Designing a nanobody against polyhydroxyalkanoic acid synthase

This site on polyhydroxyalkanoic acid synthase from Pseudomonadota sets oily side chains beside charged ones. A binder has to shield the first kind from water without burying the second kind unpaired.

Target sequence: MRVPIKHDLPKEEVRRRLRERMPELPEHMPGGAAEMSSEWPSEDCMKLAVTAVGQTVRVAIEIEEKQVIVDLDLPPMLSFFKPLIAAAVADKGTRLLSGPDSDRGTKS

Starting nanobody: QVQLQESGGGLVQAGGSLRLSCVASGRIPDSAIMVWFRQAPGKERKFVAAISIYGTSYAESVKGRFTISRDNAKNTVHLQMNSLKPEDTAVYYCHSLDLDNLRSYWGKGTQVTVSS

In silico complex, binder last:
Amino acid sequence: MRVPIKHDLPKEEVRRRLRERMPELPEHMPGGAAEMSSEWPSEDCMKLAVTAVGQTVRVAIEIEEKQVIVDLDLPPMLSFFKPLIAAAVADKGTRLLSGPDSDRGTKS
Amino acid sequence: QVQLQESGGGLVQAGGSLRLSCVASGRIPDSAIMVWFRQAPGKERKFVAAISIYGTSYAESVKGRFTISRDNAKNTVHLQMNSLKPEDTAVYYCHSLDLDNLRSYWGKGTQVTVSS
């Protein structure tokens, strides 16, 4: 599932926001622990894997000049409500990349 | 930490109705996706319905019969189940998915039994 998120930032600022604002890994859940890993195969590509007992959500984030592409590989249980997930990702991505509540500036 | 508790299950005749509730012990973020799943004996857990601030989604087998709703003032999600069929017999689970914190929580489930 691909979710495009427009931005007007330099790519370096996009990378900075992605590195600083990724959520903390949850500590515990009954039946297992959630794990999150991240890596940067290149300066314009970030990959995430969030794993809880028996389920993994893989995310690839590609940084372009005017947009970020979020590509989600959802497990079958989550695929039934993809539109709700896509809307949440787009809203959160837009707030991350253009919102007045950015860490370093209210209007940057 | 959020704990979810389902209620409203029971025994009902085919064609009847039940209203399930899922009450959270802590605040459910507005951005959370609240989901109902069900699991029949010997079957895998199946999606029923979901609600978020972005809308609702239903499994094809329950469209037009079930309605999901959310009461933010009471930290509660409801599933109104009408025109119940024996095929709807299952344990119904409430699930919360918080994409801000990458956290999810499961309720303990409530049994729904539909007799023919």

All structures and outcomes here are computed, and none is measured. Numbering runs sequentially along each chain, not by an antibody scheme, and residues are the nanobody's unless marked as the target's.

At the start, I33, V35, F47 and A50 gather around target F81, while F37 and W106 cover target M77. Each round alters the current lead, initially this design, mostly in its binding loops, CDR1 to CDR3.

Problem 1. Is predicted binding better after Y54F and L99E, or not?

Solution. It is far worse, and the variant cannot be placed reliably. Y54 in CDR2 lies against target A87, A88 and D91, hydrogen bonding to the aspartate; phenylalanine lacks its hydroxyl. L99 in CDR3 grazes target I85, A88 and K92, where glutamate might partly bury a charge. Either substitution could be responsible.

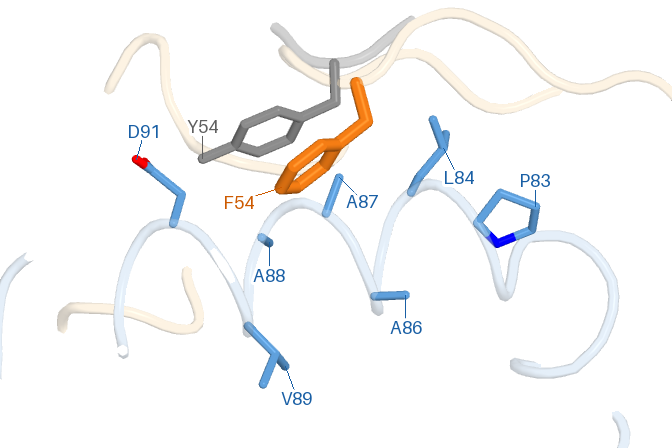
Y54F overlaid on the earlier pose near target A87, A88 and D91, with the old side chain gray, the new one orange and target residues blue. Each close-up shows one of several predicted models, with close polar atoms joined by dashes; the text follows the consensus of the predictions, so the two can differ.

Problem 2. How does the I51L, L102I variant compare with the current lead in predicted affinity?

Solution. It matches the lead closely and is not kept. Position 51 in CDR2 brushes target L84 either way. Position 102 in CDR3 keeps target V50 and trades target P23 for L25. Exchanging these isomers preserves size and oiliness, which may explain the tie.

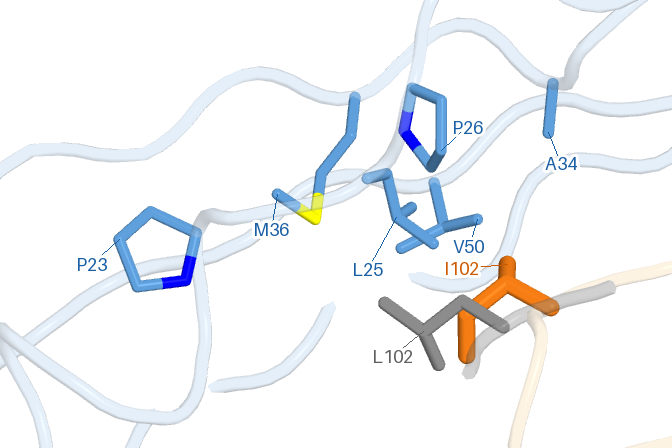
L102I beside target P23, L25 and V50.

Problem 3. Is the effect of S31N and S104A on computed affinity positive, negative, or null?

Solution. Positive, and this becomes the current lead. In CDR1, the light contact of position 31 moves from target K92 to R95. In CDR3, position 104 stops brushing target M29. Meanwhile D100 exchanges its salt bridge to target K92 for one to target R95, and gains a backbone hydrogen bond with that lysine. The benefit may therefore be indirect, and neither substitution can claim it alone.

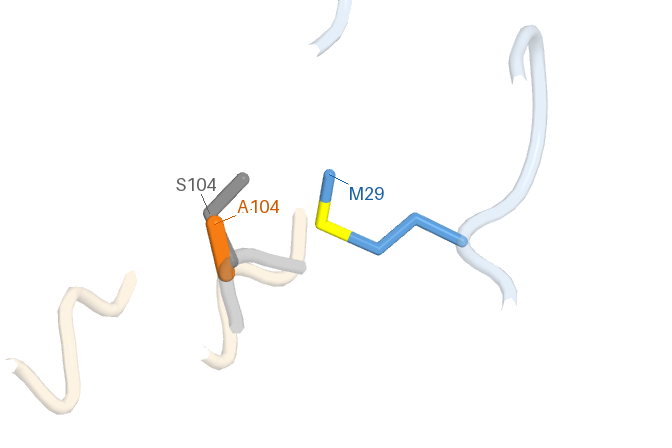
S104A beside target M29.

Problem 4. What do I33V, L99Y and N101Y do to the modelled strength of the complex?

Solution. They weaken it greatly, leaving no dependable pose. I33 in CDR1 nestles against target F81, L84 and I85, and the shorter valine may leave a gap. L99 now rests on target I85 and N101 skims target L25, so tyrosines could crowd either spot.

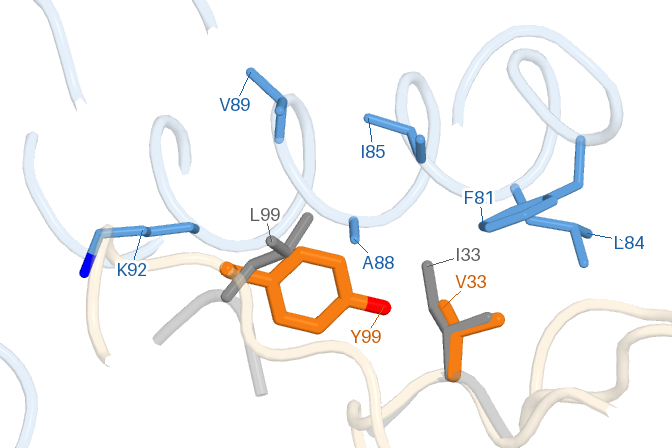
L99Y and I33V overlaid on the earlier pose near target F81, L84 and I85.

Problem 5. Is binding expected to be better after V35M, L97F and L102Y, or not?

Solution. It is much worse, with no trustworthy placement. Framework V35 and CDR3 L97 both press on target F81, while L102 only grazes target M36. Enlarging two neighbors of the same ring may overfill its pocket.

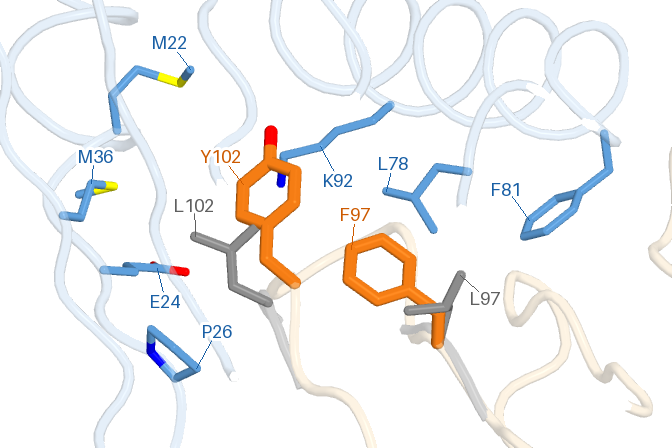
L102Y and L97F overlaid on the earlier pose near target M36 and F81.

Problem 6. How does the L99Y, L102Y variant compare with the current lead in predicted affinity?

Solution. It falls far short. Position 99 leaves target I85 for A88 and K92, and position 102 leaves target M36 for M29 and V50. The nanobody shifts, separating I33 from target I85 and breaking the links from D100 to target K92 and R95. The new aromatic contacts apparently cannot repay those losses.

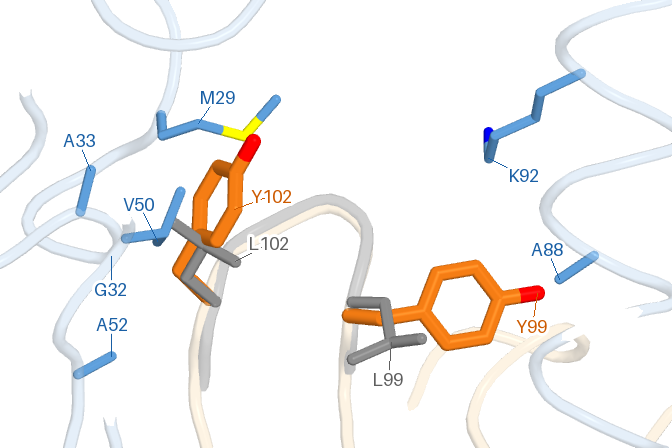
L102Y and L99Y near target M29, V50, A88 and K92, with the old binder overlaid on the new pose.

Problem 7. Is the effect of Y54K, G55R and S57Y on computed affinity positive, negative, or null?

Solution. Strongly negative, and the new contacts are uncertain. CDR2 loses the Y54 ring from the target helix. G55 brushes target L84, and S57 brushes target F80, F81 and L84, an oily patch that may accommodate neither arginine's charge nor tyrosine's bulk.

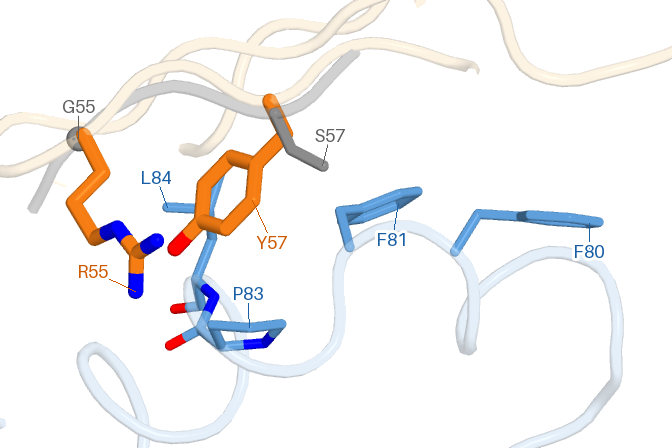
S57Y and G55R overlaid on the earlier pose near target F80, F81 and L84.

Problem 8. What do Y54D, D100L and A104I do to the modelled strength of the complex?

Solution. They weaken it sharply, and no reliable pose emerges. Aspartate at 54 could repel target D91, and leucine at 100 cannot form the salt bridge to target R95. A104 has no lasting contact to lose, so its part is unclear.

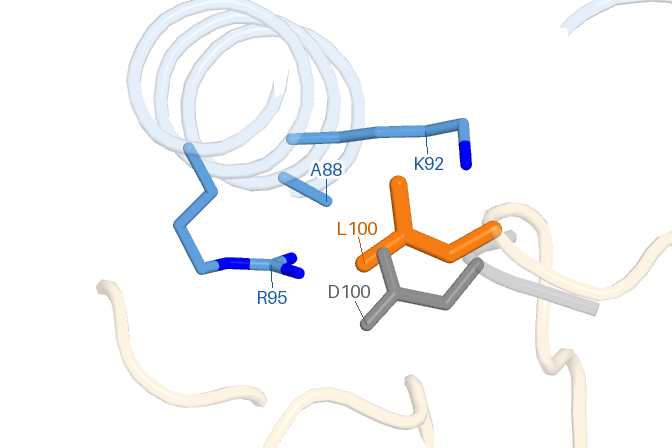
D100L overlaid on the earlier pose near target A88, K92 and R95.

Problem 9. Is predicted binding better after T56R, L102Q and R103H, or not?

Solution. It is far worse, with no settled placement. In the lead, T56 only skims target L84, L102 target M36, and R103 target P26 and M29. Added charge or polarity beside oily residues may be costly, but such light contacts do not explain so large a drop.

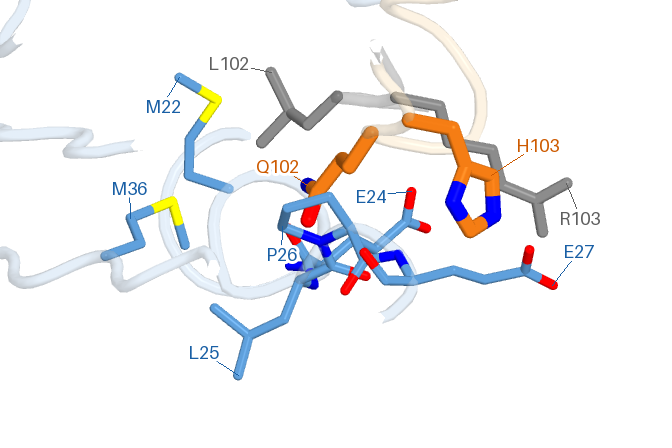
L102Q and R103H overlaid on the earlier pose near target P26 and M36.

Problem 10. How does the I33L, Y54N, L102I variant compare with the current lead in expected affinity?

Solution. It falls far below, and its pose is uncertain. Asparagine probably cannot cover target A87, A88 and D91 as Y54 does, and leucine at 33 changes the branching against target F81, L84 and I85. L102I, tolerated in round 2, is the less likely cause.

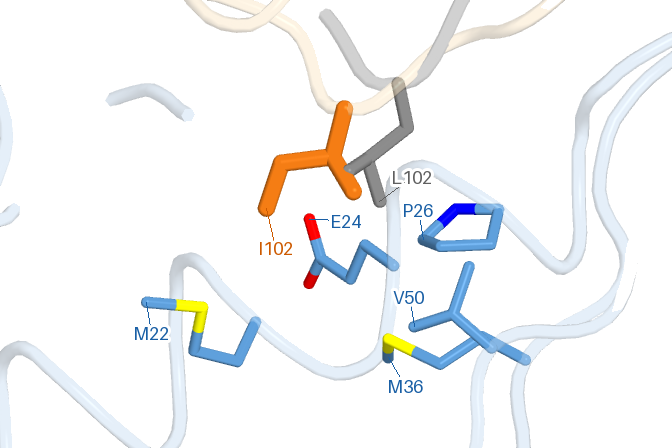
L102I near target P26, M36 and V50.

Problem 11. Is the effect of S57N and L102W on computed affinity positive, negative, or null?

Solution. Negative. N57 settles on target F81, and W102 spreads across target M36, L48, V50 and K92, where both old side chains make only glancing contact. The extra packing does not account for a loss, though burying asparagine's polar amide might.

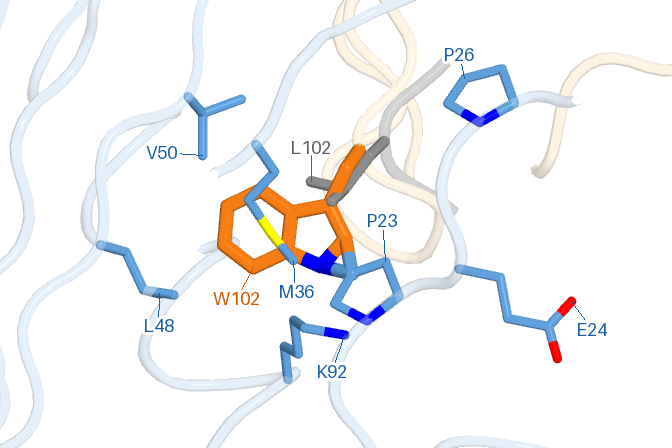
L102W among target M36, L48, V50 and K92.

Problem 12. What do S52G, G55H and A104I do to the modelled strength of the complex?

Solution. They weaken it severely, leaving no credible pose. S52 and G55 only brush target L84, and A104 has no stable partner. Glycine permits unusual backbone angles, so adding one and removing another may reshape CDR2.

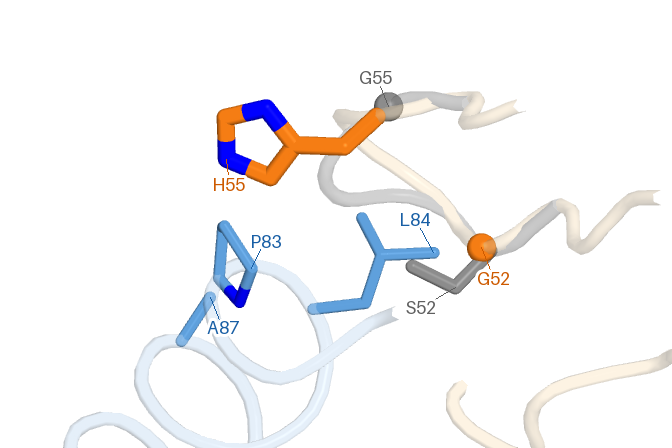
G55H and S52G overlaid on the earlier pose near target P83, L84 and A87.

Problem 13. Is predicted binding better after A32T, Y54R and S57Y, or not?

Solution. It is much worse, and the variant cannot be placed with confidence. A32 in CDR1 makes no persistent contact. Arginine could in principle pair with target D91, but it sacrifices the Y54 ring, while tyrosine at 57 may again crowd target F80 and F81.

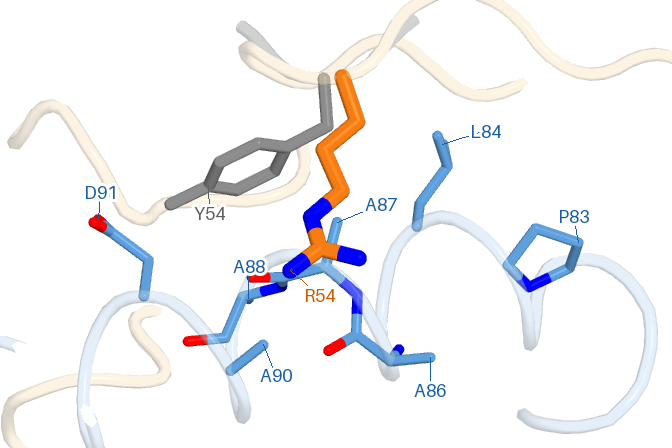
Y54R overlaid on the earlier pose near target A87, A88 and D91.

Problem 14. How does the V35Y, Y54V, L102Y variant compare with the current lead in expected affinity?

Solution. It falls far short, without a dependable pose. Tyrosine at 35 may be too large beside target F81, and valine at 54 has no hydroxyl for target D91. Any effect of L102Y near target M36 cannot be separated from these.

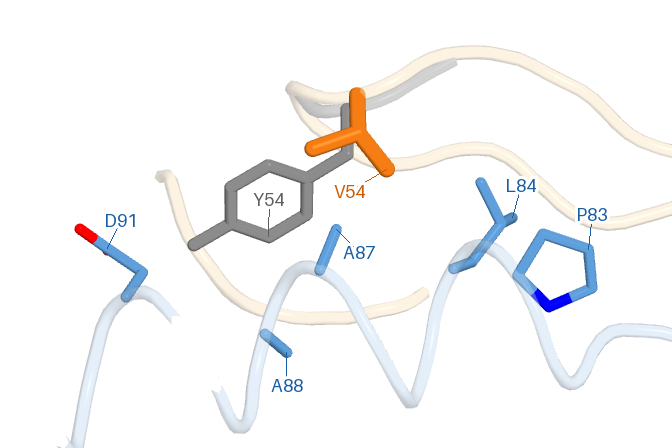
Y54V overlaid on the earlier pose near target A87, A88 and D91.

Problem 15. Is the effect of T56Q, S57N and Y105T on computed affinity positive, negative, or null?

Solution. Negative. Position 56 still grazes target L84, position 105 in CDR3 still lacks a steady partner, and N57 gains a hydrogen bond to the backbone of target F80. However, the nanobody shifts, and D100 returns to a salt bridge with target K92, losing its backbone hydrogen bond there and its bridge to target R95. Undoing the arrangement from round 3 may outweigh the new bond.

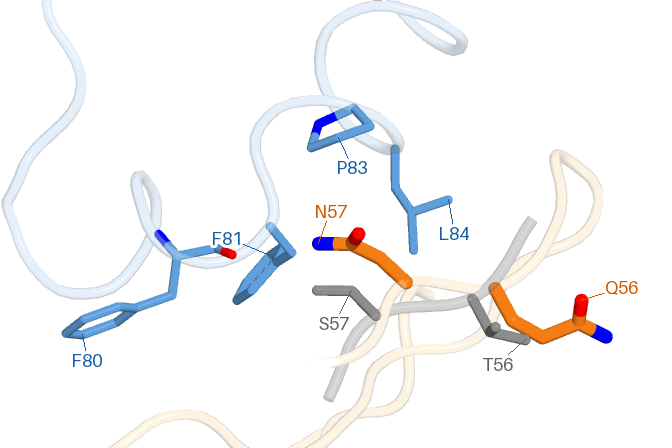
S57N and T56Q beside target F80, F81 and L84.

Problem 16. What do I51F, S57V and L102Y do to the modelled strength of the complex?

Solution. They strengthen it, and all three enter the current lead. V57 packs against target F81 and L84, which serine only brushes, and a compact oily side chain plausibly suits that patch. Y102 sits more firmly on target M36, and its backbone hydrogen bonds to that of target A34. F51 still just grazes target L84. The credit belongs to the set, although it suggests that earlier losses involving L102Y depend on the accompanying substitutions.

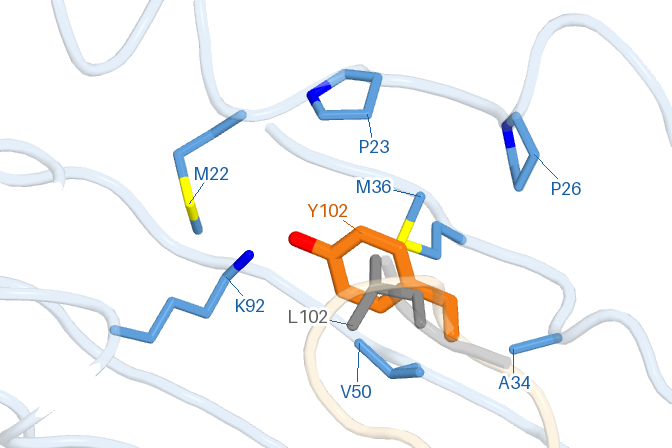
L102Y beside target A34, M36 and V50.

Problem 17. Is predicted binding better after Y54E, V57W and Y102R, or not?

Solution. It is far worse, with no reliable placement. Glutamate may repel target D91, tryptophan may overfill the space by target F81 and L84, and arginine replaces the ring on target M36 with a charged chain.

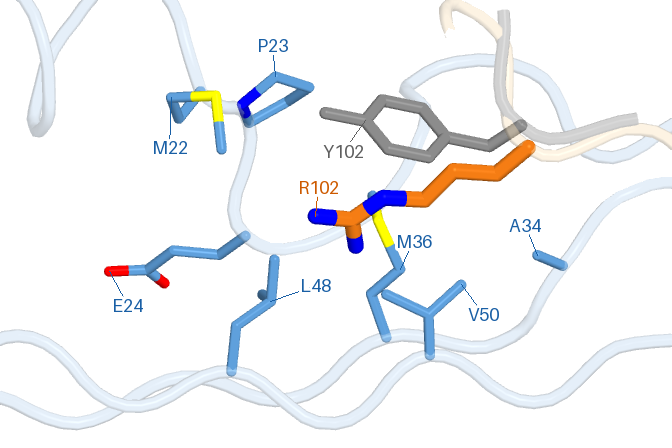
Y102R overlaid on the earlier pose near target A34, M36 and V50.

The best design is the lead from round 16, carrying S31N, I51F, S57V, L102Y and S104A. It is predicted to bind far better than the start, with moderate confidence in the modelled interface.

Final nanobody: QVQLQESGGGLVQAGGSLRLSCVASGRIPDNAIMVWFRQAPGKERKFVAAFSIYGTVYAESVKGRFTISRDNAKNTVHLQMNSLKPEDTAVYYCHSLDLDNYRAYWGKGTQVTVSS

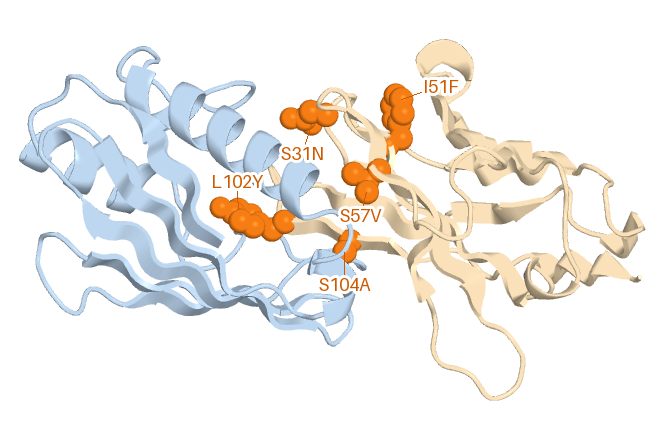
The final complex, with the target pale blue, the nanobody pale orange and side chains that differ from the start as orange spheres.

The predictions favor a snug hydrophobic enclosure for target F81, built from I33, V35, F47, A50, V57 and L97, with aromatic F37 and W106 over target M77. Along the target helix, they favor tyrosine at 54, offering a ring and a hydrogen bond to target D91, and aspartate at 100, paired with target R95. CDR3 also follows a target loop: Y102 rests on target M36, the backbones of Y102 and A104 bond to target A34 and G32 respectively, and R103 and Y105 pack alongside.

The predictions disfavor replacing Y54, enlarging positions 35, 97, 99 or 104, and putting asparagine or a large aromatic at 57, although each warning rests on combined substitutions. Above all, they favor close fit over bulk, so avoid gaining contacts at the cost of pulling I33 and D100 from their partners on the target helix.